Client: The target is a DUF2116 family Zn-ribbon domain-containing protein from Pedobacter. Its sequence: MNTNQYHLISDNCAFCNKPLHGRSDQRFCNDTCRNTYNRNIRKAERVPPHQNSKQIFEILKKNYEILKKNSHPGVIVDHNRHQHYAIDDFYATGINTKFITSIHIDEAGDSWNCVFDRGYYMDFEQVIVKDFPEQTDIF

The starting design is a 67-residue minibinder: QPPFMSQEEQRKLNRSLKRIFQRYEAGASDEEIADRLRELLREVEPYAASGNPGVELRYQLYAGLAQ

Co-folded model of the target and the binder:
Amino acid sequence: MNTNQYHLISDNCAFCNKPLHGRSDQRFCNDTCRNTYNRNIRKAERVPPHQNSKQIFEILKKNYEILKKNSHPGVIVDHNRHQHYAIDDFYATGINTKFITSIHIDEAGDSWNCVFDRGYYMDFEQVIVKDFPEQTDIF
Amino acid sequence: QPPFMSQEEQRKLNRSLKRIFQRYEAGASDEEIADRLRELLREVEPYAASGNPGVELRYQLYAGLAQ
């Protein structure tokens, strides 16, 4: 990753990302790139402002309900009330792993994918699901 | 260097998203929801180039919501 490319250097076309051959205030390499970019922006502006948020919130709501339910096939609940799944059983719940609200790094350095105050850890062997009340608490 | 977003700041954003979700569940107008989500996107945008996976994922989520 190169953070300088996002803030200090603007030498590439905003649409095709090819190097620009002009003044430093030029944003596009040609009229086609500019017109395509602007057309895509105008298309996005014509979408009702709530349409994507409603769809995404419904996916997040479904994910959250999946993570809270203790009765999915194959789930094992341990003595700490954490849920354990085999990988295939977790995916069989219908979870959409592309939609989470945050990533929490625990004290051991492990990454947890959180939907609000419920999160899961996934490695090669298993998935563990537990509560993270601090993800939504005020403190 | 791009600004670093602490885990406390990330939790504050998660609370803000949950409050927006609660407004959605309570029947708030779609325009109110979209406006609140655009504000949240603006709060994350300065951090988008940080390379922090949690921040990058939030930016992609909120950017998808803004479409």
């Amino acid at each position: 990753m190169n953070t300088n490319q996002y803030h200090l250097i603007s030498d590439n076309c905003a649409f095709c990302n090819k190097p620009l051959h002009g003044r430093s205030d030029q944003r596009f390499c040609n009229d086609t790139c500019r017109n395509t970019y602007n057309r895509n922006i105008r298309k996005a502006e014509r979408v009702p402002p709530h349409q994507n948020s409603k769809q995404i919130f419904e996916i997040l709501k479904k994910n959250y309900e999946i993570l809270k339910k203790n009765s999915h096939p194959g789930v094992i609940v341990d003595h700490n009330r954490h849920q354990h799944y085999a990988i295939d059983d977790f995916y069989a719940t219908g979870i959409n792993t592309k939609f989470i609200t945050s990533i929490h790094i625990d004290e051991a350095g492990d990454s947890w994918n959180c939907v609000f105050d419920r999160g899961y850890y996934m490695d090669f062997e298993q998935v563990i699901v537990k509560d993270f009340p601090e993800q939504t608490d005020i403190f | 260097q791009p600004p670093f977003m602490s885990q406390e700041e990330q939790r504050k954003l998660n609370r803000s998203l949950k409050r927006i979700f609660q407004r959605y569940e309570a029947g708030a107008s779609d325009e109110e929801i979209a406006d609140r989500l655009r504000e949240l996107l603006r709060e994350v945008e300065p951090y988008a180039a940080s390379g922090n996976p949690g921040v990058e994922l939030r930016y992609q989520l909120y950017a998808g919501l803004a479409q």

How does it sit on the target?

Consultant: The prediction finds no dependable placement for it. All structures and binding effects here are computed estimates, untested by experiment.

Client: Rate E25Q/R38S in the binder: does it help, hurt, or make no difference?

Consultant: It is predicted to hurt. The replacements remove a negative charge from helix 1 and a positive one from helix 2. Neither version docks reliably, so no contact explains the loss. The starting design remains the parent sequence, on which new replacements are made.

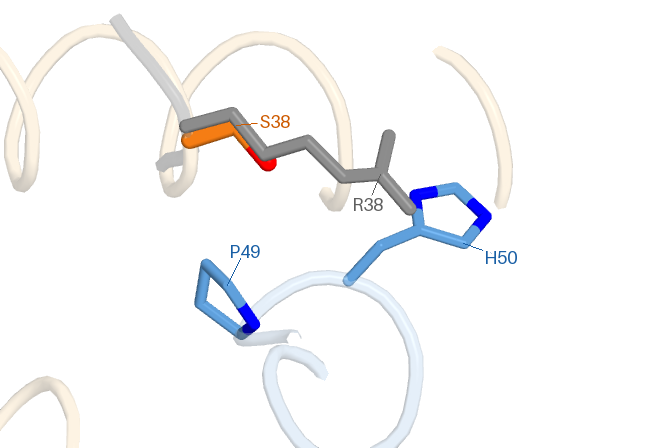
R38S near target Pro49 and His50, with the old side chain gray, the new one orange and target residues blue. The close-ups each come from a single predicted structure, whose polar contacts are dashed; a bond that most other predictions lack is treated as absent in the text.

Client: How would Y24M/Y59I change the interaction with the target?

Consultant: It would be expected to weaken it. Binder Tyr24 in helix 1 and Tyr59 in helix 3 each lose an aromatic ring and a hydroxyl. The placement stays uncertain, and neither replacement can be singled out.

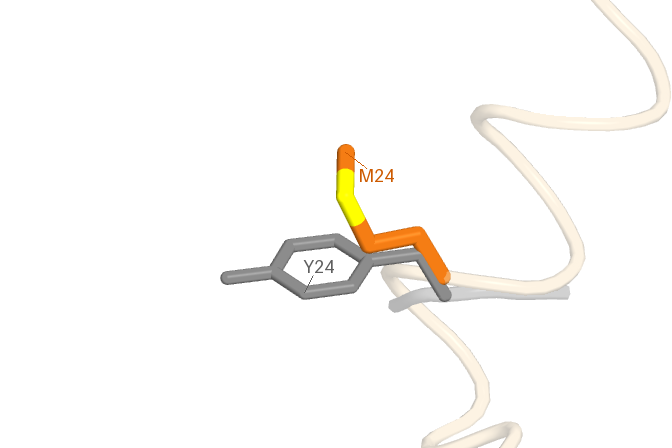
Y24M, with no target residue close enough to be drawn.

Client: Tell me whether K18R tends to improve or spoil binding.

Consultant: It tends to spoil predicted binding. Arginine keeps the positive charge at this helix 1 position but spreads it over a broader group. Without a settled pose, the reason is unclear.

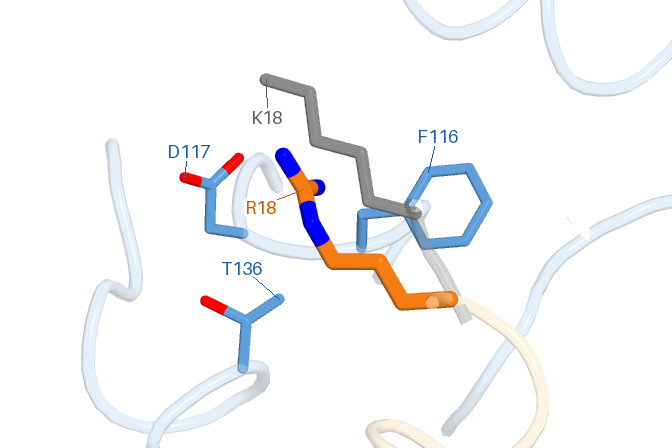
K18R with target Phe116, Asp117 and Thr136.

Client: Does K18Q/Y24F reduce the binder's affinity for the target?

Consultant: Yes, predicted affinity decreases. Helix 1 loses a charge and a hydroxyl while keeping the ring at position 24. There are still no trustworthy contacts to compare.

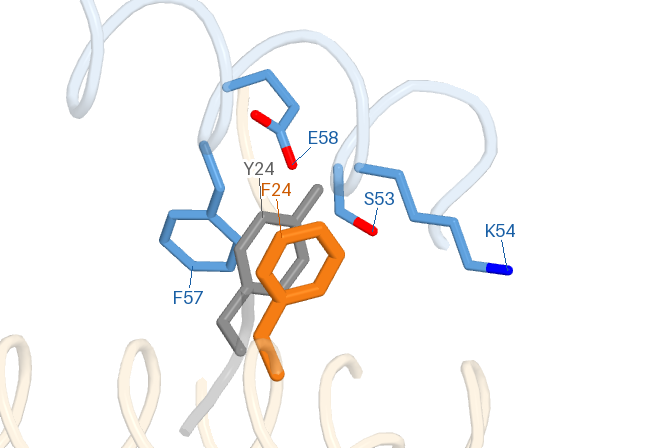
Y24F with target Ser53, Lys54, Phe57 and Glu58.

Client: How do you rate L17V/Y24I: helpful, harmful or neutral?

Consultant: Harmful, by prediction. Both replacements put smaller, beta-branched side chains into helix 1. Such residues generally suit helices less well, though with no reliable pose that is only a possible cause.

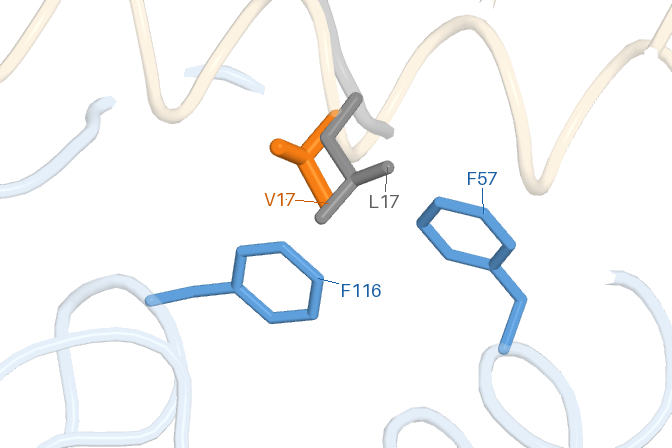
L17V with target Phe57 and Phe116.

Client: What would A49I/G51V do to the interaction?

Consultant: It likely wouldn't change it, as the design is predicted to fare about the same. Added hydrophobic bulk in this binder loop leaves the docking unresolved, and the pair is not kept.

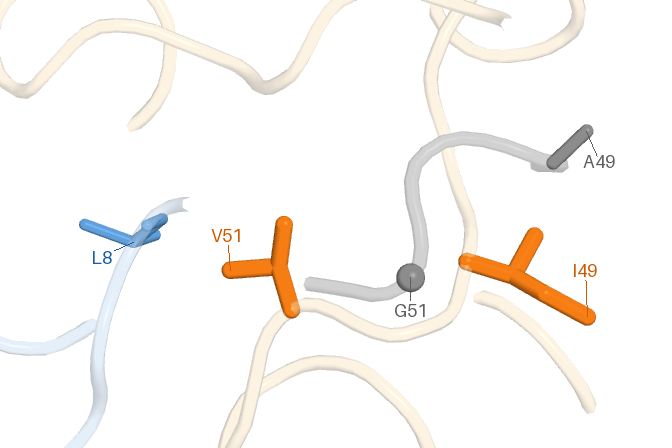
A49I/G51V with target Leu8.

Client: Does E25F/Q67R tend to improve binding or spoil it?

Consultant: It tends to spoil it in the predictions. An acid in helix 1 becomes aromatic, and the binder's last residue gains a positive side chain. Neither version has a clear placement that could show why.

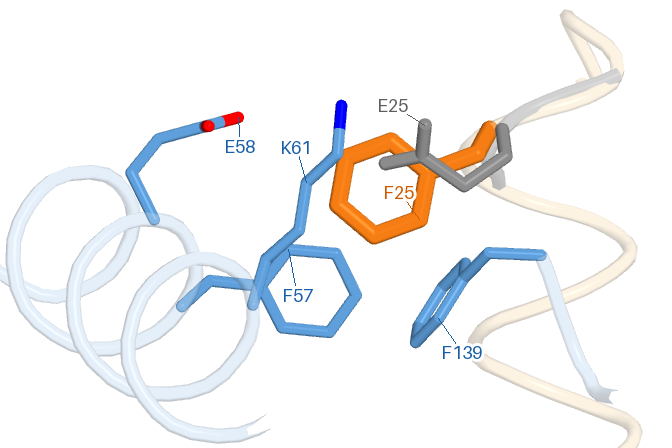
E25F with target Phe57, Glu58, Lys61 and Phe139.

Client: Does E25V/L37F lower affinity?

Consultant: Yes, computed affinity falls. Helix 1 loses an acid and helix 2 gains a ring, with the pose still undetermined. Every design replacing binder Glu25 has fared worse, but always alongside another change, so its importance is only suggested.

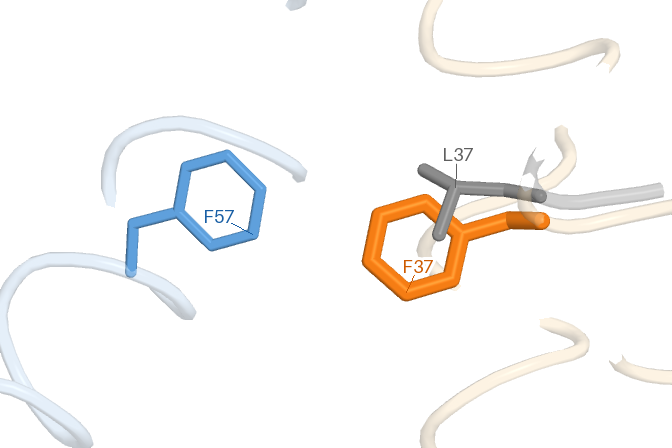
L37F with target Phe57.

Client: Rate G54N: helps, hurts, or neutral?

Consultant: It helps predicted binding greatly, and this design becomes the parent sequence. With Gly54 the binder had no dependable placement. Now it has one, in which Asn54 in helix 3 rests against target Ile103 and hydrogen bonds to its backbone. An amide side chain can pair with a strand's free backbone groups, which plausibly anchors the binder.

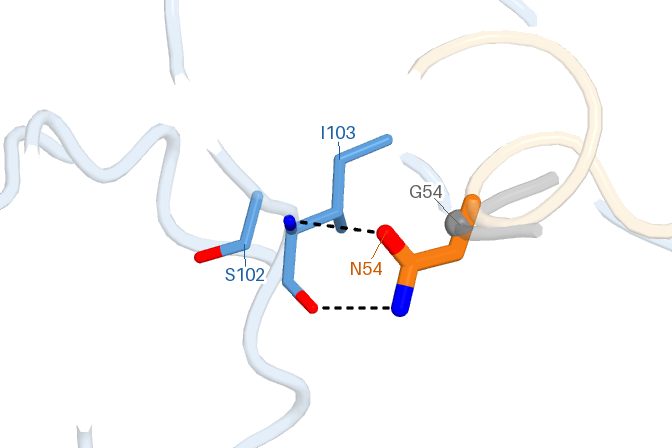
G54N with target Ser102 and Ile103.

Client: How would L65M change the interaction?

Consultant: It likely wouldn't change its predicted strength, so Leu65 stays. In helix 3, that leucine lies against target Ser53, Ile56 and Phe57. Methionine keeps the latter two, reaches target Leu60 and hydrogen bonds to Ser53 through its own backbone. The pose shifts, bringing binder Ile33 onto target Phe57. This patch seems to accept either hydrophobic side chain.

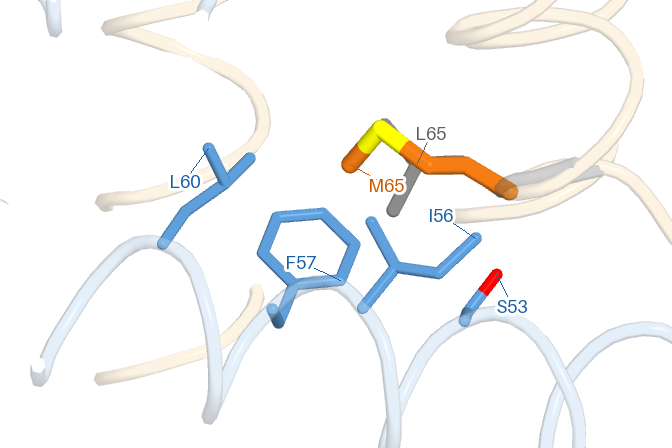
L65M with target Ser53, Ile56, Phe57 and Leu60.

Client: I'd like to know whether L17W/K18A tends to improve or spoil binding.

Consultant: It is predicted to spoil it badly. In helix 1, Leu17 touches target Thr101 and Phe116, and tryptophan adds Phe57 and Leu60. Binder position 18 trades target Phe116 for Thr136. As the pose shifts, binder Glu25 meets target Lys61 and binder Ile33 meets Phe57, while binder Arg15 and Leu61 lose target Thr136 and Thr101, respectively. The bulky indole may disturb the fit despite touching more, although this pair does not isolate it.

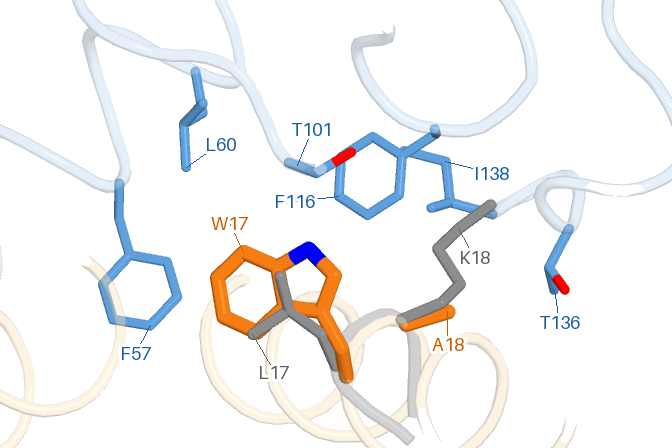
L17W/K18A with target Phe57, Leu60, Thr101, Phe116 and Thr136.

Client: Does F21Y reduce affinity for the target?

Consultant: Yes, modelled affinity decreases. Binder Phe21 in helix 1 nestles among target Phe57, Lys61 and Phe116, whereas tyrosine exchanges Phe116 for Ile138. The binder moves, and its Asp30, Ala49 and Tyr59 gain contacts with target His50, Phe15 and Ala44, respectively. However, binder Asn14 loses a hydrogen bond to the target Gln135 backbone, and Asp30 loses its salt bridge with target Lys54. The hydroxyl probably fits poorly in this largely nonpolar site.

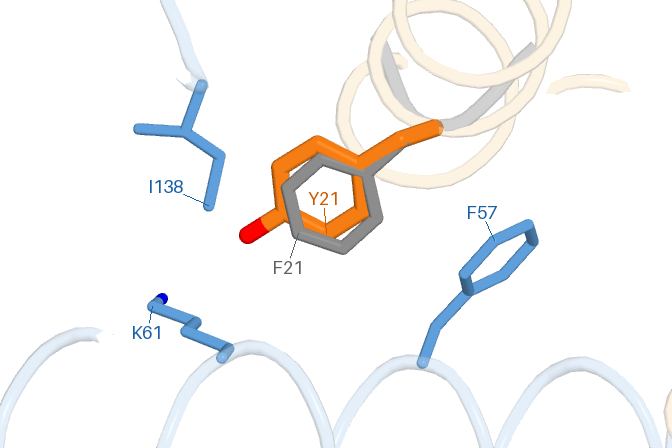
F21Y with target Phe57, Lys61 and Ile138.

Client: Would you rate K18A/G64A as helping, hurting or neutral?

Consultant: It helps in the prediction, and both replacements enter the parent sequence. Binder Ala18 touches target Phe116 as lysine did, and Ala64 in helix 3, like glycine, only grazes target Ser53 and Ile56. A shifted pose brings binder Phe21, Glu25 and Ile33 against target Leu60, Lys61 and Phe57, respectively, while binder Arg15 leaves target Thr136. Alanine may steady the helices, but neither replacement can take sole credit. The result also casts more suspicion on tryptophan in L17W/K18A.

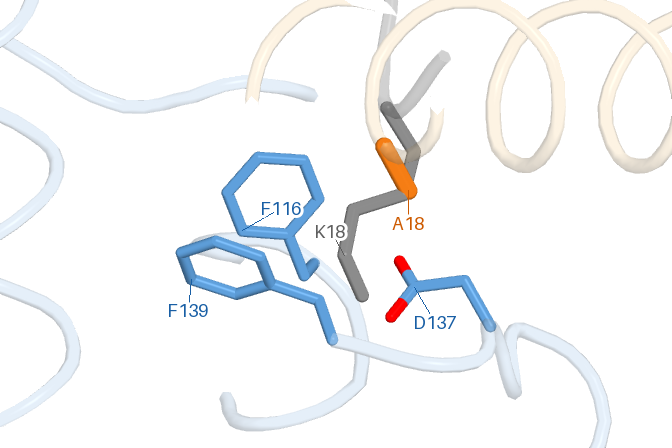
K18A with target Phe116, Asp137 and Phe139.

Client: How would I33Y/R58E alter the interaction?

Consultant: It would be expected to weaken it severely. Beforehand, binder Ile33 in helix 2 leans on target Phe57, and Arg58 in helix 3 brushes target Thr101 and Ser102. Afterwards, the binder can no longer be placed reliably. Crowding by tyrosine, the charge reversal, or both could be responsible.

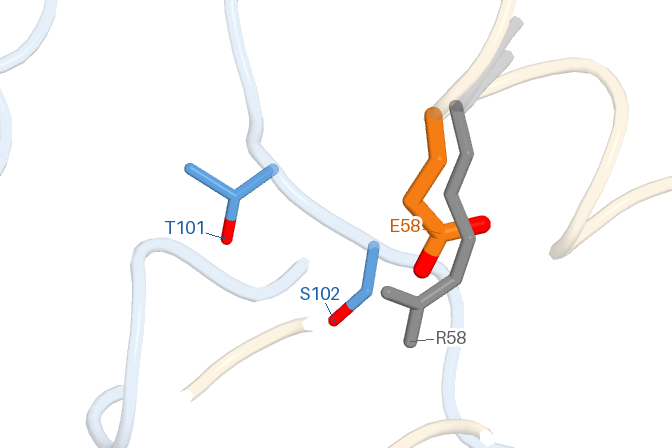
R58E with target Thr101 and Ser102.

Client: Is L57H/R58Q more likely to improve or spoil binding?

Consultant: It tends to improve predicted binding, and the pair joins the parent sequence. In helix 3, Leu57 contacts target Ile100, Thr101 and Ile103. Histidine keeps only Ile100 but hydrogen bonds to its backbone. Binder Gln58 skims target Thr101, where arginine also skimmed Ser102. Elsewhere, binder Leu17 swaps target Phe116 for Phe57 and binder Leu65 gains target Ser53, while binder Phe21 and Ile33 lose target Leu60 and Phe57. The new hydrogen bond may outweigh the lost packing, though removing the arginine could also matter.

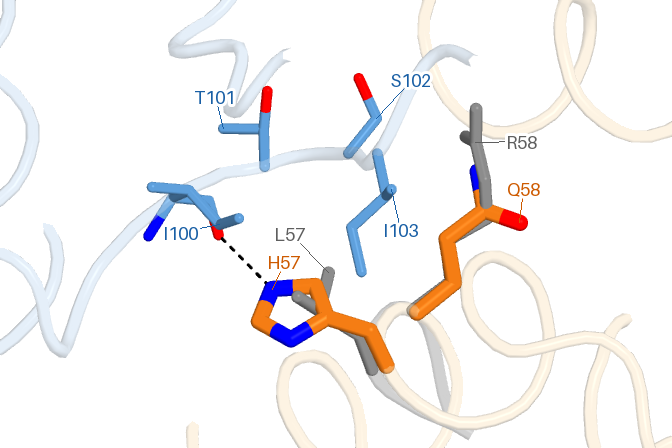
L57H/R58Q with target Ile100, Thr101, Ser102 and Ile103.

Client: Does D30W/Q67M reduce the binder's affinity?

Consultant: No, predicted affinity seems steady, and the parent sequence stands. Binder Asp30 in helix 2 hydrogen bonds to target His50 and forms a salt bridge with Lys54, whereas tryptophan simply lies against both and Ser53. Binder Gln67 shares a backbone-to-backbone hydrogen bond with target His50, while methionine scarcely reaches target Pro49 and Asn52. The backbone of binder Leu65 gains a hydrogen bond to target Ser53, so gains and losses may cancel.

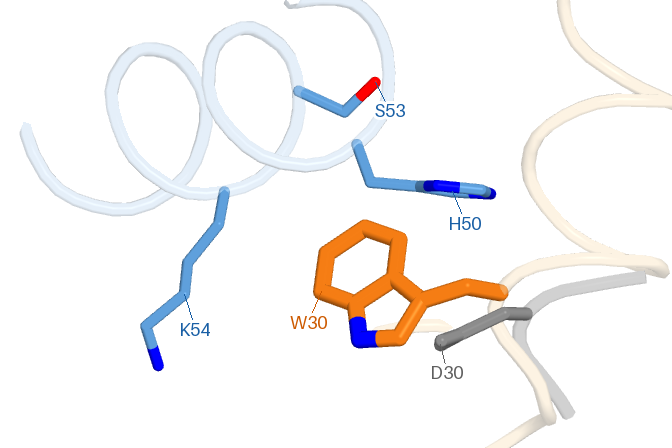
D30W with target His50, Ser53 and Lys54.

Client: Which design comes out best overall?

Consultant: The one carrying K18A/G54N/L57H/R58Q/G64A, which has a confidently modelled interface and is predicted to bind far better than the start. Its sequence: QPPFMSQEEQRKLNRSLARIFQRYEAGASDEEIADRLRELLREVEPYAASGNPNVEHQYQLYAALAQ

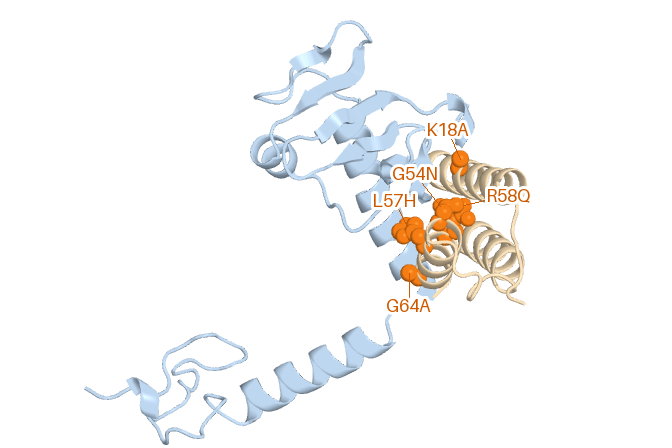
The whole final complex, with the target pale blue, the binder pale orange and side chains that differ from the start as orange spheres.

Client: What does this target want from a binder?

Consultant: The predictions favor helix 3 side chains that hydrogen bond to the target's backbone. Binder Asn54, reaching target Ile103, has the clearest support. Binder His57 does likewise at target Ile100, though its benefit appears only together with Gln58.

They also favor hydrophobic cover for target Phe57, supplied by binder Leu17, Ile20, Phe21, Tyr24, Leu37 and Leu65, with methionine tolerated at 65. Small alanines at binder positions 18 and 64 are favored as a pair.

Polar partners surround that core. Binder Tyr24 hydrogen bonds to target Glu58, and binder Gln22 to the backbone of target Ile138. The binder's acidic Glu25 and Asp30 pair with target Lys61 and Lys54, although Glu25 also lies near the like-charged Glu58. Target His50 is held by Asp30 and the backbone of binder Gln67.

The predictions disfavor tyrosine at binder position 21, the I33Y/R58E pair, probably tryptophan at 17 and, in the starting design, arginine at 18. A larger side chain that touches more of the target does not necessarily improve predicted binding.